# A helical minibinder against a Chitinibacter DUF3592 protein

The starting design is a 70-residue minibinder that lays two helices against a largely helical surface of its target, a DUF3592 domain-containing protein from Chitinibacter.

Target: MQIDPSALEQSAQRVGQAWIRWVWCLQLVVGLALLGLSYELGAERYPLVLRGELVQGQLLRYERLPPDQTQAERYRVHVSFIHNGRRYQFADWNLLRARGGVAEQPTVIYDPTEPTLAMLDRGAWRNPLPWLPPALVGMFLFVVGLRSAWKARSAECS

Starting design: MPYSDDEVPQILSNAAIFPSIQVIAKAANRAQRRLRARPGGRPSREEARRVFLEALPEAIEDFFDALAAL

A model of the two together, with the target as the first chain:
Amino acid sequence: MQIDPSALEQSAQRVGQAWIRWVWCLQLVVGLALLGLSYELGAERYPLVLRGELVQGQLLRYERLPPDQTQAERYRVHVSFIHNGRRYQFADWNLLRARGGVAEQPTVIYDPTEPTLAMLDRGAWRNPLPWLPPALVGMFLFVVGLRSAWKARSAECS
Amino acid sequence: MPYSDDEVPQILSNAAIFPSIQVIAKAANRAQRRLRARPGGRPSREEARRVFLEALPEAIEDFFDALAAL
């Protein structure tokens, strides 16, 4: 009994073609999930990136969050700032692993049209970090998934 | 077998699928543990959403910290 080498090659081609036909579904689903998560993470932060203004705030306190089973300490920073003679307070979304990493008068980015939207300035590299990578990867997966779906459709119509 | 320029985006996207799922799963596991540790009964849908969205940036930053360590 002999195994035909061309049959093995045909089987490998079929597995590759099946992966190409179905991977676009996964790419679209994961891509859309990442885009949705990026939207949820960025919904309060997109106005800050587009039209945010800088002001010096005042550090109020570090809130120690209950430890989880990862043993990591987590601190939430509370900051106030003044805009048009009114005082606003917010809790920064970015959690710290230690106390003392924030200045007494930190730089705050706020939305002048809605000053309740504010965040600490972490610098150009870190300000978009939580929401931008999912947006870029999600968009990439979605576009490539659409391209793959289009190719699968063209092969079927040929 | 050489890869063409046309195949590079597909290979990169295939390689990105597992890390994306892994980061989401880590965030979900962290959120679940934090919800279980809270006093009170079953968490509301909005509370569970909020806890997950707090855990997701942590998982993303851990992923990039792990990459930088390589």
């Amino acid at each position: 009994m002999q195994i035909d080498p061309s049959a093995l090659e045909q089987s490998a081609q079929r597995v590759g073609q099946a992966w190409i036909r179905w991977v676009w579904c996964l790419q679209l689903v994961v891509g859309l999930a990442l885009l949705g998560l990026s939207y949820e993470l960025g919904a309060e932060r997109y106005p800050l990136v587009l039209r945010g203004e800088l002001v010096q705030g005042q550090l109020l306190r570090y809130e120690r969050l209950p430890p989880d089973q990862t043993q990591a300490e987590r601190y939430r920073v509370h900051v106030s700032f003044i805009h048009n003679g009114r005082r606003y307070q917010f809790a920064d979304w970015n959690l710290l692993r230690a106390r003392g990493g924030v200045a007494e008068q930190p730089t705050v980015i706020y939305d002048p049209t809605e000053p309740t939207l504010a965040m600490l300035d972490r610098g150009a590299w870190r300000n978009p970090l939580p929401w931008l990578p999912p947006a870029l990867v999600g968009m990439f997966l979605f576009v490539v998934g659409l391209r793959s779906a289009w190719k699968a459709r063209s092969a079927e119509c040929s | 077998m050489p890869y063409s320029d046309d195949e590079v985006p597909q290979i990169l996207s295939n390689a990105a699928i597992f890390p994306s799922i892994q980061v989401i799963a880590k965030a979900a596991n962290r959120a679940q543990r934090r919800l279980r540790a809270r006093p009170g009964g079953r968490p509301s849908r909005e509370e569970a959403r909020r806890v997950f969205l707090e855990a997701l940036p942590e998982a993303i930053e851990d992923f990039f910290d792990a990459l930088a360590a390589l």

Helix 1 begins with Asp6 paired to the target's Arg147 and Lys151, then follows a hydrophobic strip that includes target Phe140, Leu26, Val30 and Leu37. Helix 2 returns over target Leu41, Pro130 and Pro133, its acidic side chains meeting target Arg76, Arg97 and Arg122. All structures and binding changes described here are computational predictions, not experimental observations.

## I60T

Binder Ile60, on helix 2, rests against target Pro130 and Pro134. With threonine here, predicted binding is reduced, and the starting design remains the current lead. Thr60 only grazes target Pro133, so in this background the smaller, more polar side chain probably gives up useful packing.

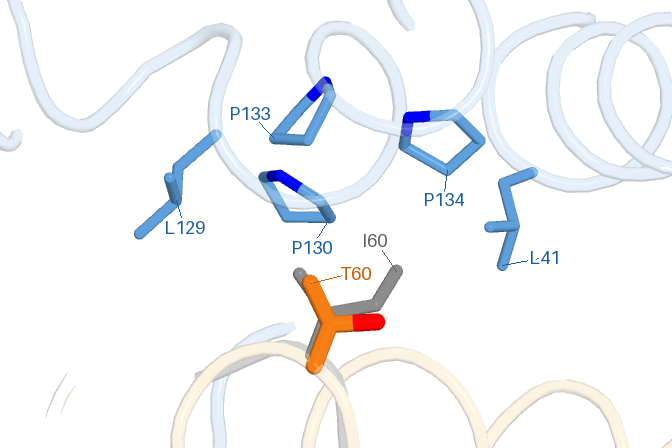
I60T beside target Pro130, Pro133 and Pro134, with the old side chain gray, the new one orange and target residues blue. Only one of the repeated predictions is pictured each time, with dashes for its possible hydrogen bonds; the text counts only contacts that most of the models share.

## P9G, I21Q and I60H

Binder Pro9 brushes target Phe140, Val144 and Arg147, Ile21 meets target Val30, and Ile60 sits on the target prolines. This variant is expected to be a much weaker binder. It has no reliable placement, perhaps because two hydrophobic contacts turn polar at once.

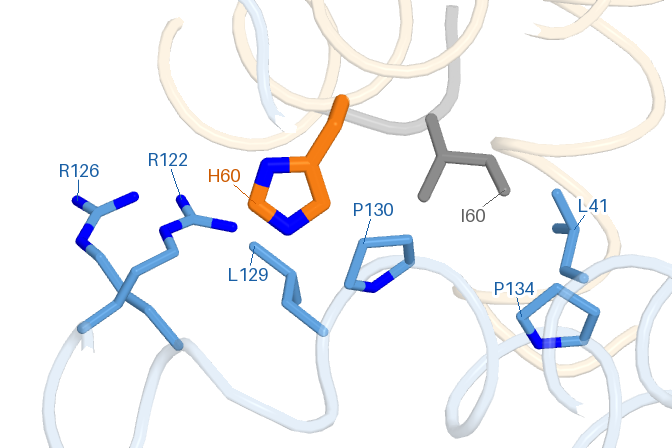
I60H, overlaid on the earlier pose, near target Pro130 and Pro134.

## E54D, E58Q and E61D

Binder Glu54 and Glu61 form salt bridges with target Arg76 and Arg122, while Glu58 skims target Arg74 and Leu95. The variant underperforms in silico. Gln58 settles against target Leu95, but neither aspartate holds a steady contact. They may be too short to reach, though the cost cannot be assigned to any one change.

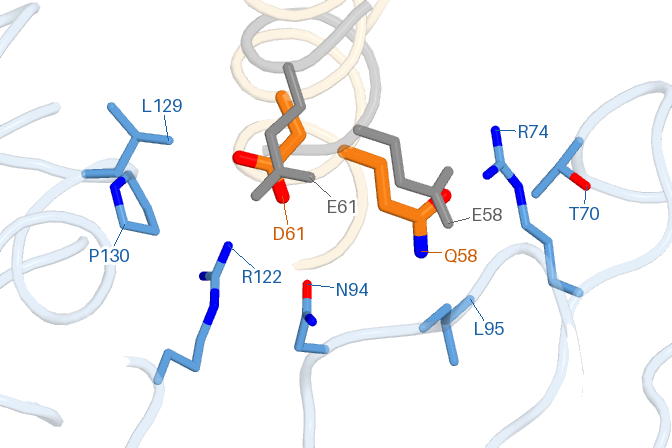
E61D and E58Q with target Arg74, Leu95 and Arg122.

## I17F, I60F and D62E

Binder Ile17 touches target Leu26, Ile60 covers target Pro130 and Pro134, and Asp62 pairs with target Arg97. Predicted binding is sharply reduced, and no dependable complex emerges. The two aromatic rings may be too bulky for sites that accommodate isoleucine.

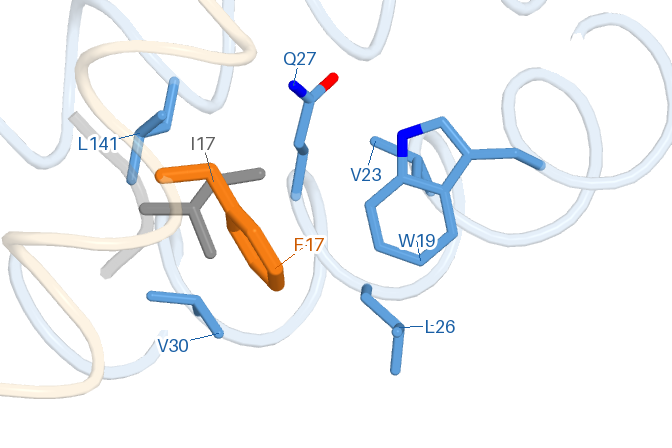
I17F among target Leu26, Gln27 and Val30.

## P9V, E61R and F64I

Binder Pro9 lies loosely by target Phe140, Glu61 pairs with target Arg122, and Phe64 leans on target Leu129 and Pro133. The variant underperforms badly in silico. Its position on the target is uncertain; an arginine facing target Arg122 is a plausible cause, but is not tested alone.

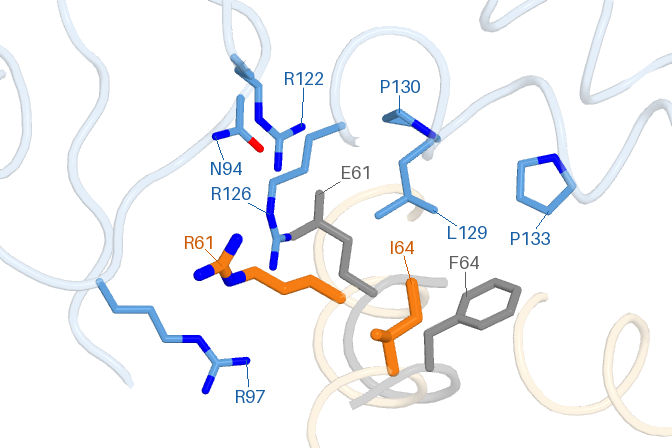
E61R and F64I, overlaid on the earlier pose, near target Arg122, Leu129 and Pro133.

## E58D

Binder Glu58, on helix 2, makes only glancing contact with target Arg74 and Leu95. Predicted binding is improved with aspartate, and this variant becomes the current lead. Asp58 forms a salt bridge with target Arg74, while target Asp68 switches its partner from binder Arg34 to Arg30. The shorter side chain seems to place its charge better against this target loop.

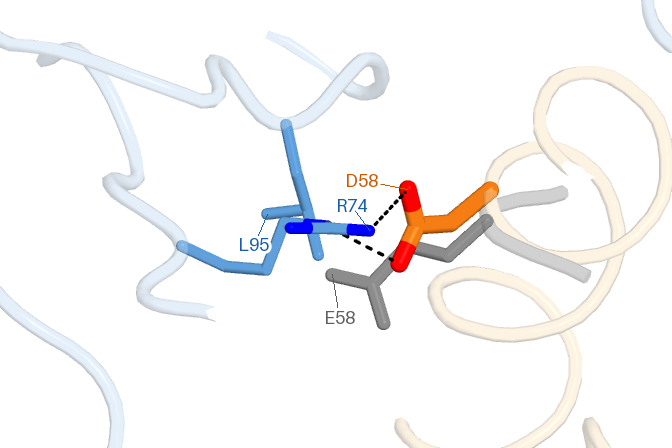
E58D beside target Arg74 and Leu95.

## I17T

In the current lead, helix 1's Ile17 lies against target Leu26 and Gln27. Predicted binding is essentially unchanged with threonine, so isoleucine stays. Thr17 keeps the contact with target Leu26, and binder Asn14 gains a hydrogen bond to target Gln27, which may offset the lost packing.

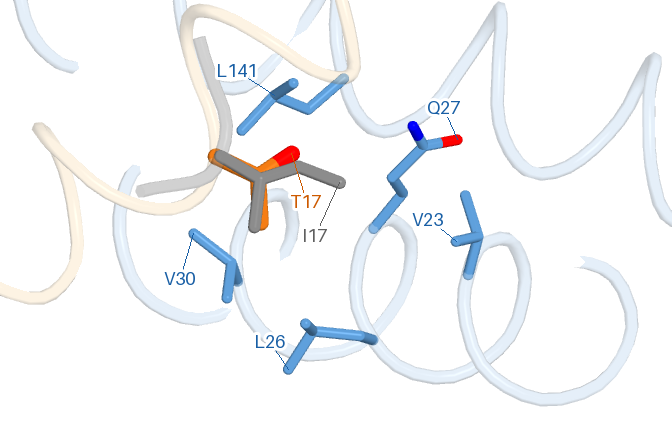
I17T with target Leu26, Gln27 and Val30.

## L12K

Binder Leu12, on helix 1, sits against target Phe140. The lysine variant is expected to be a far weaker binder. It cannot be placed with confidence, most likely because a charge is poorly tolerated where leucine covered a hydrophobic surface.

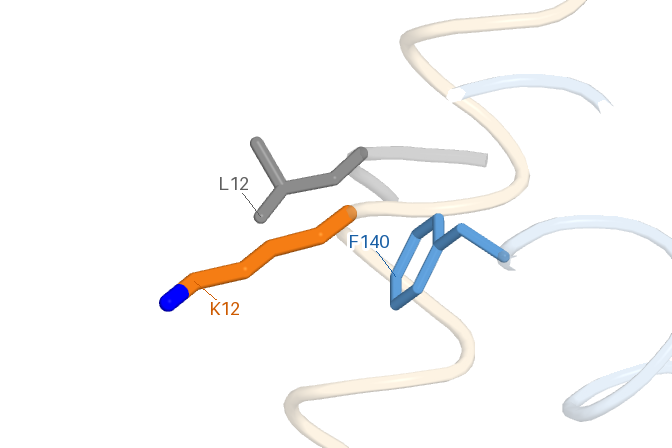
L12K next to target Phe140.

## F52Y

Binder Phe52, on helix 2, contacts target Leu37. Tyrosine performs about the same in silico and is not kept. Tyr52 has no lasting target contact, but binder Arg49 gains a salt bridge to target Glu44, and binder Arg50 a hydrogen bond to the backbone of target Ala91. These may compensate.

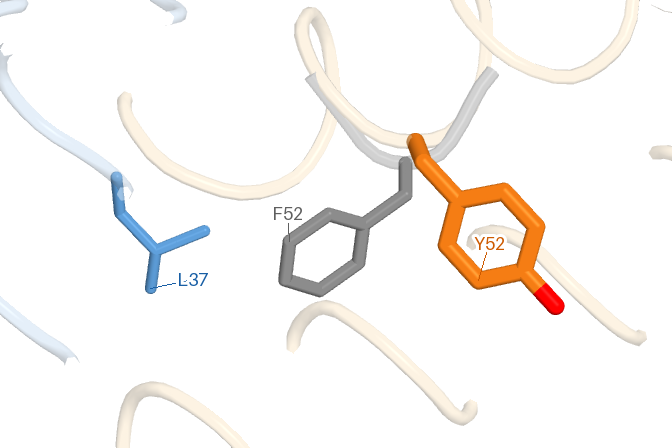
F52Y next to target Leu37.

## R30K, R34Q and E54D

Binder Arg30 pairs with target Asp68, Arg34 touches target Leu65, and Glu54 bridges to target Arg76. Predicted binding is reduced. Lys30 loses its salt bridge yet stays near the like charge of target Arg74, Gln34 disengages, and Asp54 scarcely reaches target Arg76. Together, these losses probably loosen the hold on this region.

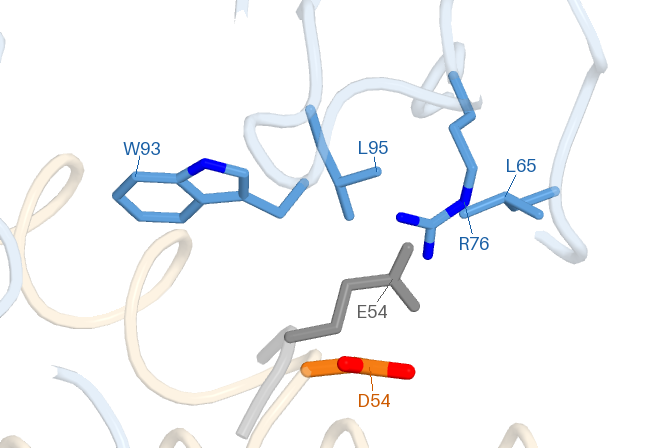
E54D with target Arg76, Trp93 and Leu95.

## I24M, R49A and F52I

Binder Ile24 and Phe52 both touch target Leu37, with Ile24 also on target Leu34, and Arg49 pairs with target Glu40. This variant greatly underperforms the current lead in silico and has no trustworthy pose. Removing a salt bridge while reshaping the adjacent packing may be too disruptive.

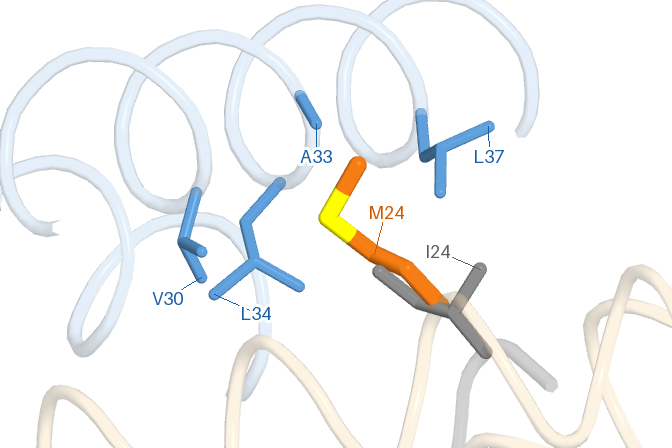
I24M, overlaid on the earlier pose, near target Leu34 and Leu37.

## F64Y

Binder Phe64, late in helix 2, rests on target Pro133. Predicted binding is about the same with tyrosine, and phenylalanine is retained. Tyr64 keeps that contact and adds packing on target Leu129 and a hydrogen bond to its backbone. The bond may merely repay the cost of taking the hydroxyl out of water.

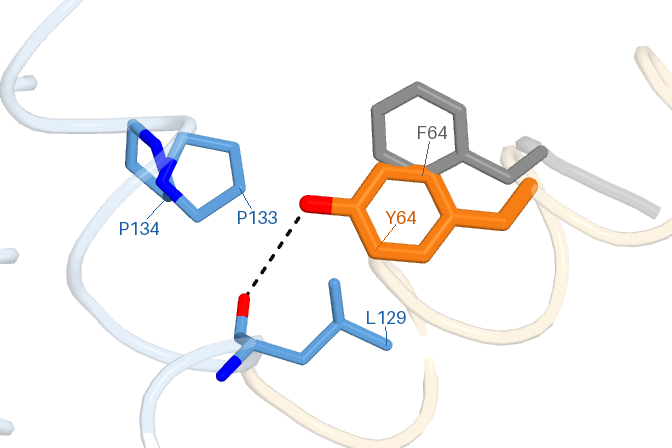
F64Y beside target Leu129 and Pro133.

## E54L

Binder Glu54 pairs with target Arg76 and touches target Leu95. The leucine variant is expected to be a comparable binder and is not carried forward. Leu54 lies against target Arg76 and Trp93, suggesting that nonpolar packing can stand in for this salt bridge. Aspartate, in the earlier variants, supplies neither.

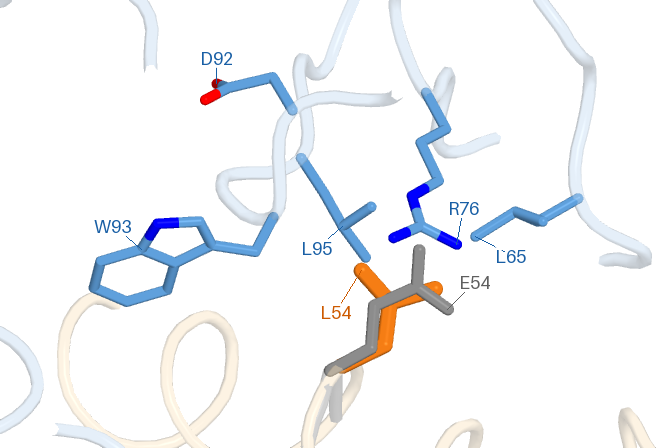
E54L among target Arg76, Trp93 and Leu95.

## P9L

In the current lead, Pro9, early in helix 1, contacts target Phe140 and Arg147. Leucine outperforms it in silico and joins E58D in the current lead. Leu9 keeps both contacts and also reaches target Val144, although binder Asp6 loses a backbone hydrogen bond to target Arg147. Fuller coverage of the hydrophobic patch is the likely reason, and leucine also suits a helix better.

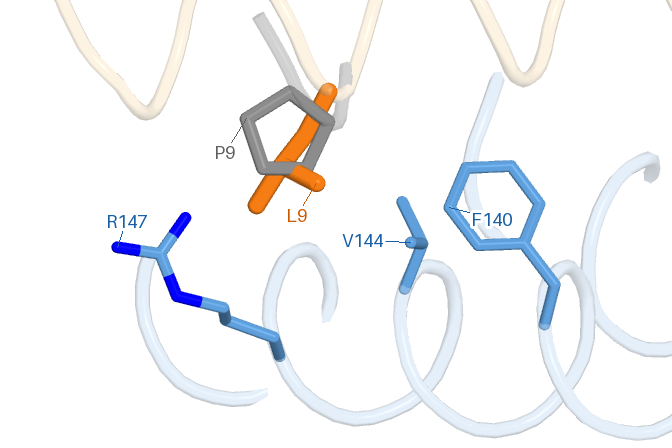
P9L with target Phe140, Val144 and Arg147.

## R33E, R34Y and I60D

Binder Arg33 touches target Asp68 and Gln69, Arg34 meets target Leu65, and Ile60 sits on target Pro134. Predicted binding is greatly reduced, with no well-defined complex. One new carboxylate would face an acidic loop residue and the other a nonpolar surface, so either could contribute, as could the tyrosine.

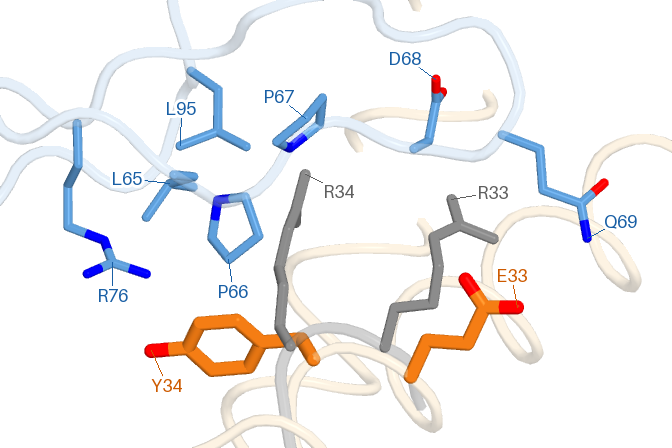
R34Y and R33E, overlaid on the earlier pose, near target Leu65, Asp68 and Gln69.

## N14M, P19A and I60T

Binder Asn14 lightly brushes target Val23 and Gln27, Pro19 has no consistent target contact, and Ile60 rests on target Pro134. The variant is expected to be a stronger binder, and all three changes enter the current lead. Met14 lies against target Trp19 and Leu26, Ala19 makes no steady contact, and Thr60 meets target Pro133. Since I60T alone underperforms in the starting design, the gain plausibly comes from methionine's packing or a more regular helix without proline, but neither change is isolated.

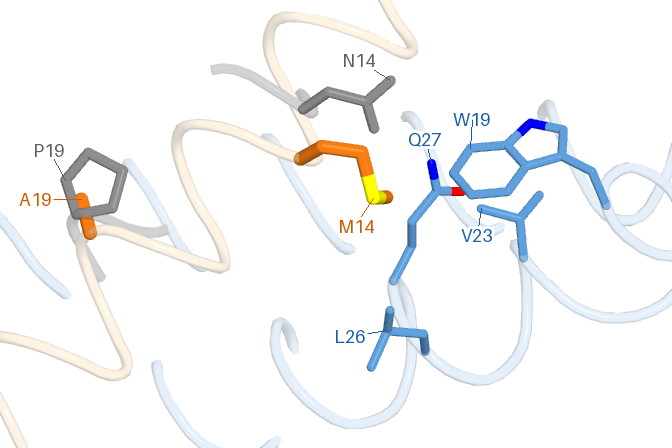
N14M and P19A with target Trp19, Val23, Leu26 and Gln27.

## The design with P9L, N14M, P19A, E58D and I60T

This last variant is the best overall. Its interface is modelled with confidence, and it is expected to be a much stronger binder than the starting design.

Final design: MPYSDDEVLQILSMAAIFASIQVIAKAANRAQRRLRARPGGRPSREEARRVFLEALPDATEDFFDALAAL

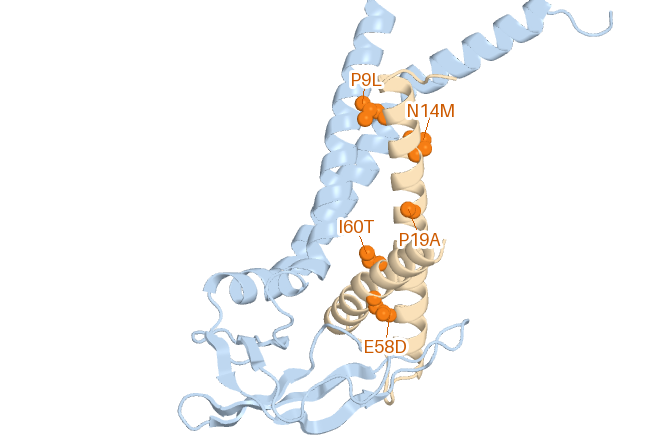
The final complex, with the target pale blue, the binder pale orange and side chains that differ from the start as orange spheres.

## What this target wants from a binder

On helix 1, the predictions favor nonpolar side chains: leucines at binder positions 9 and 12 over target Phe140, and probably methionine at 14 against target Trp19 and Leu26, accompanied by alanine at binder position 19. Binder Ile17 and Ile24 continue this strip, while Asp6 pairs with target Arg147 and Lys151.

On helix 2, they favor acids of the right length for the target's arginines: aspartate at binder position 58 for target Arg74 and, less certainly, glutamate at 61 for target Arg122. There is latitude at binder position 54 (glutamate or leucine), 17 (isoleucine or threonine), and 52 and 64 (phenylalanine or tyrosine).

The predictions most clearly disfavor lysine at binder position 12. Position 60 calls for care: threonine is costly alone but acceptable in the final combination, while histidine, phenylalanine and aspartate appear only in variants with far weaker predicted binding. The combined changes also argue against reversing charges at binder positions 33 and 61, or removing several salt bridges at once.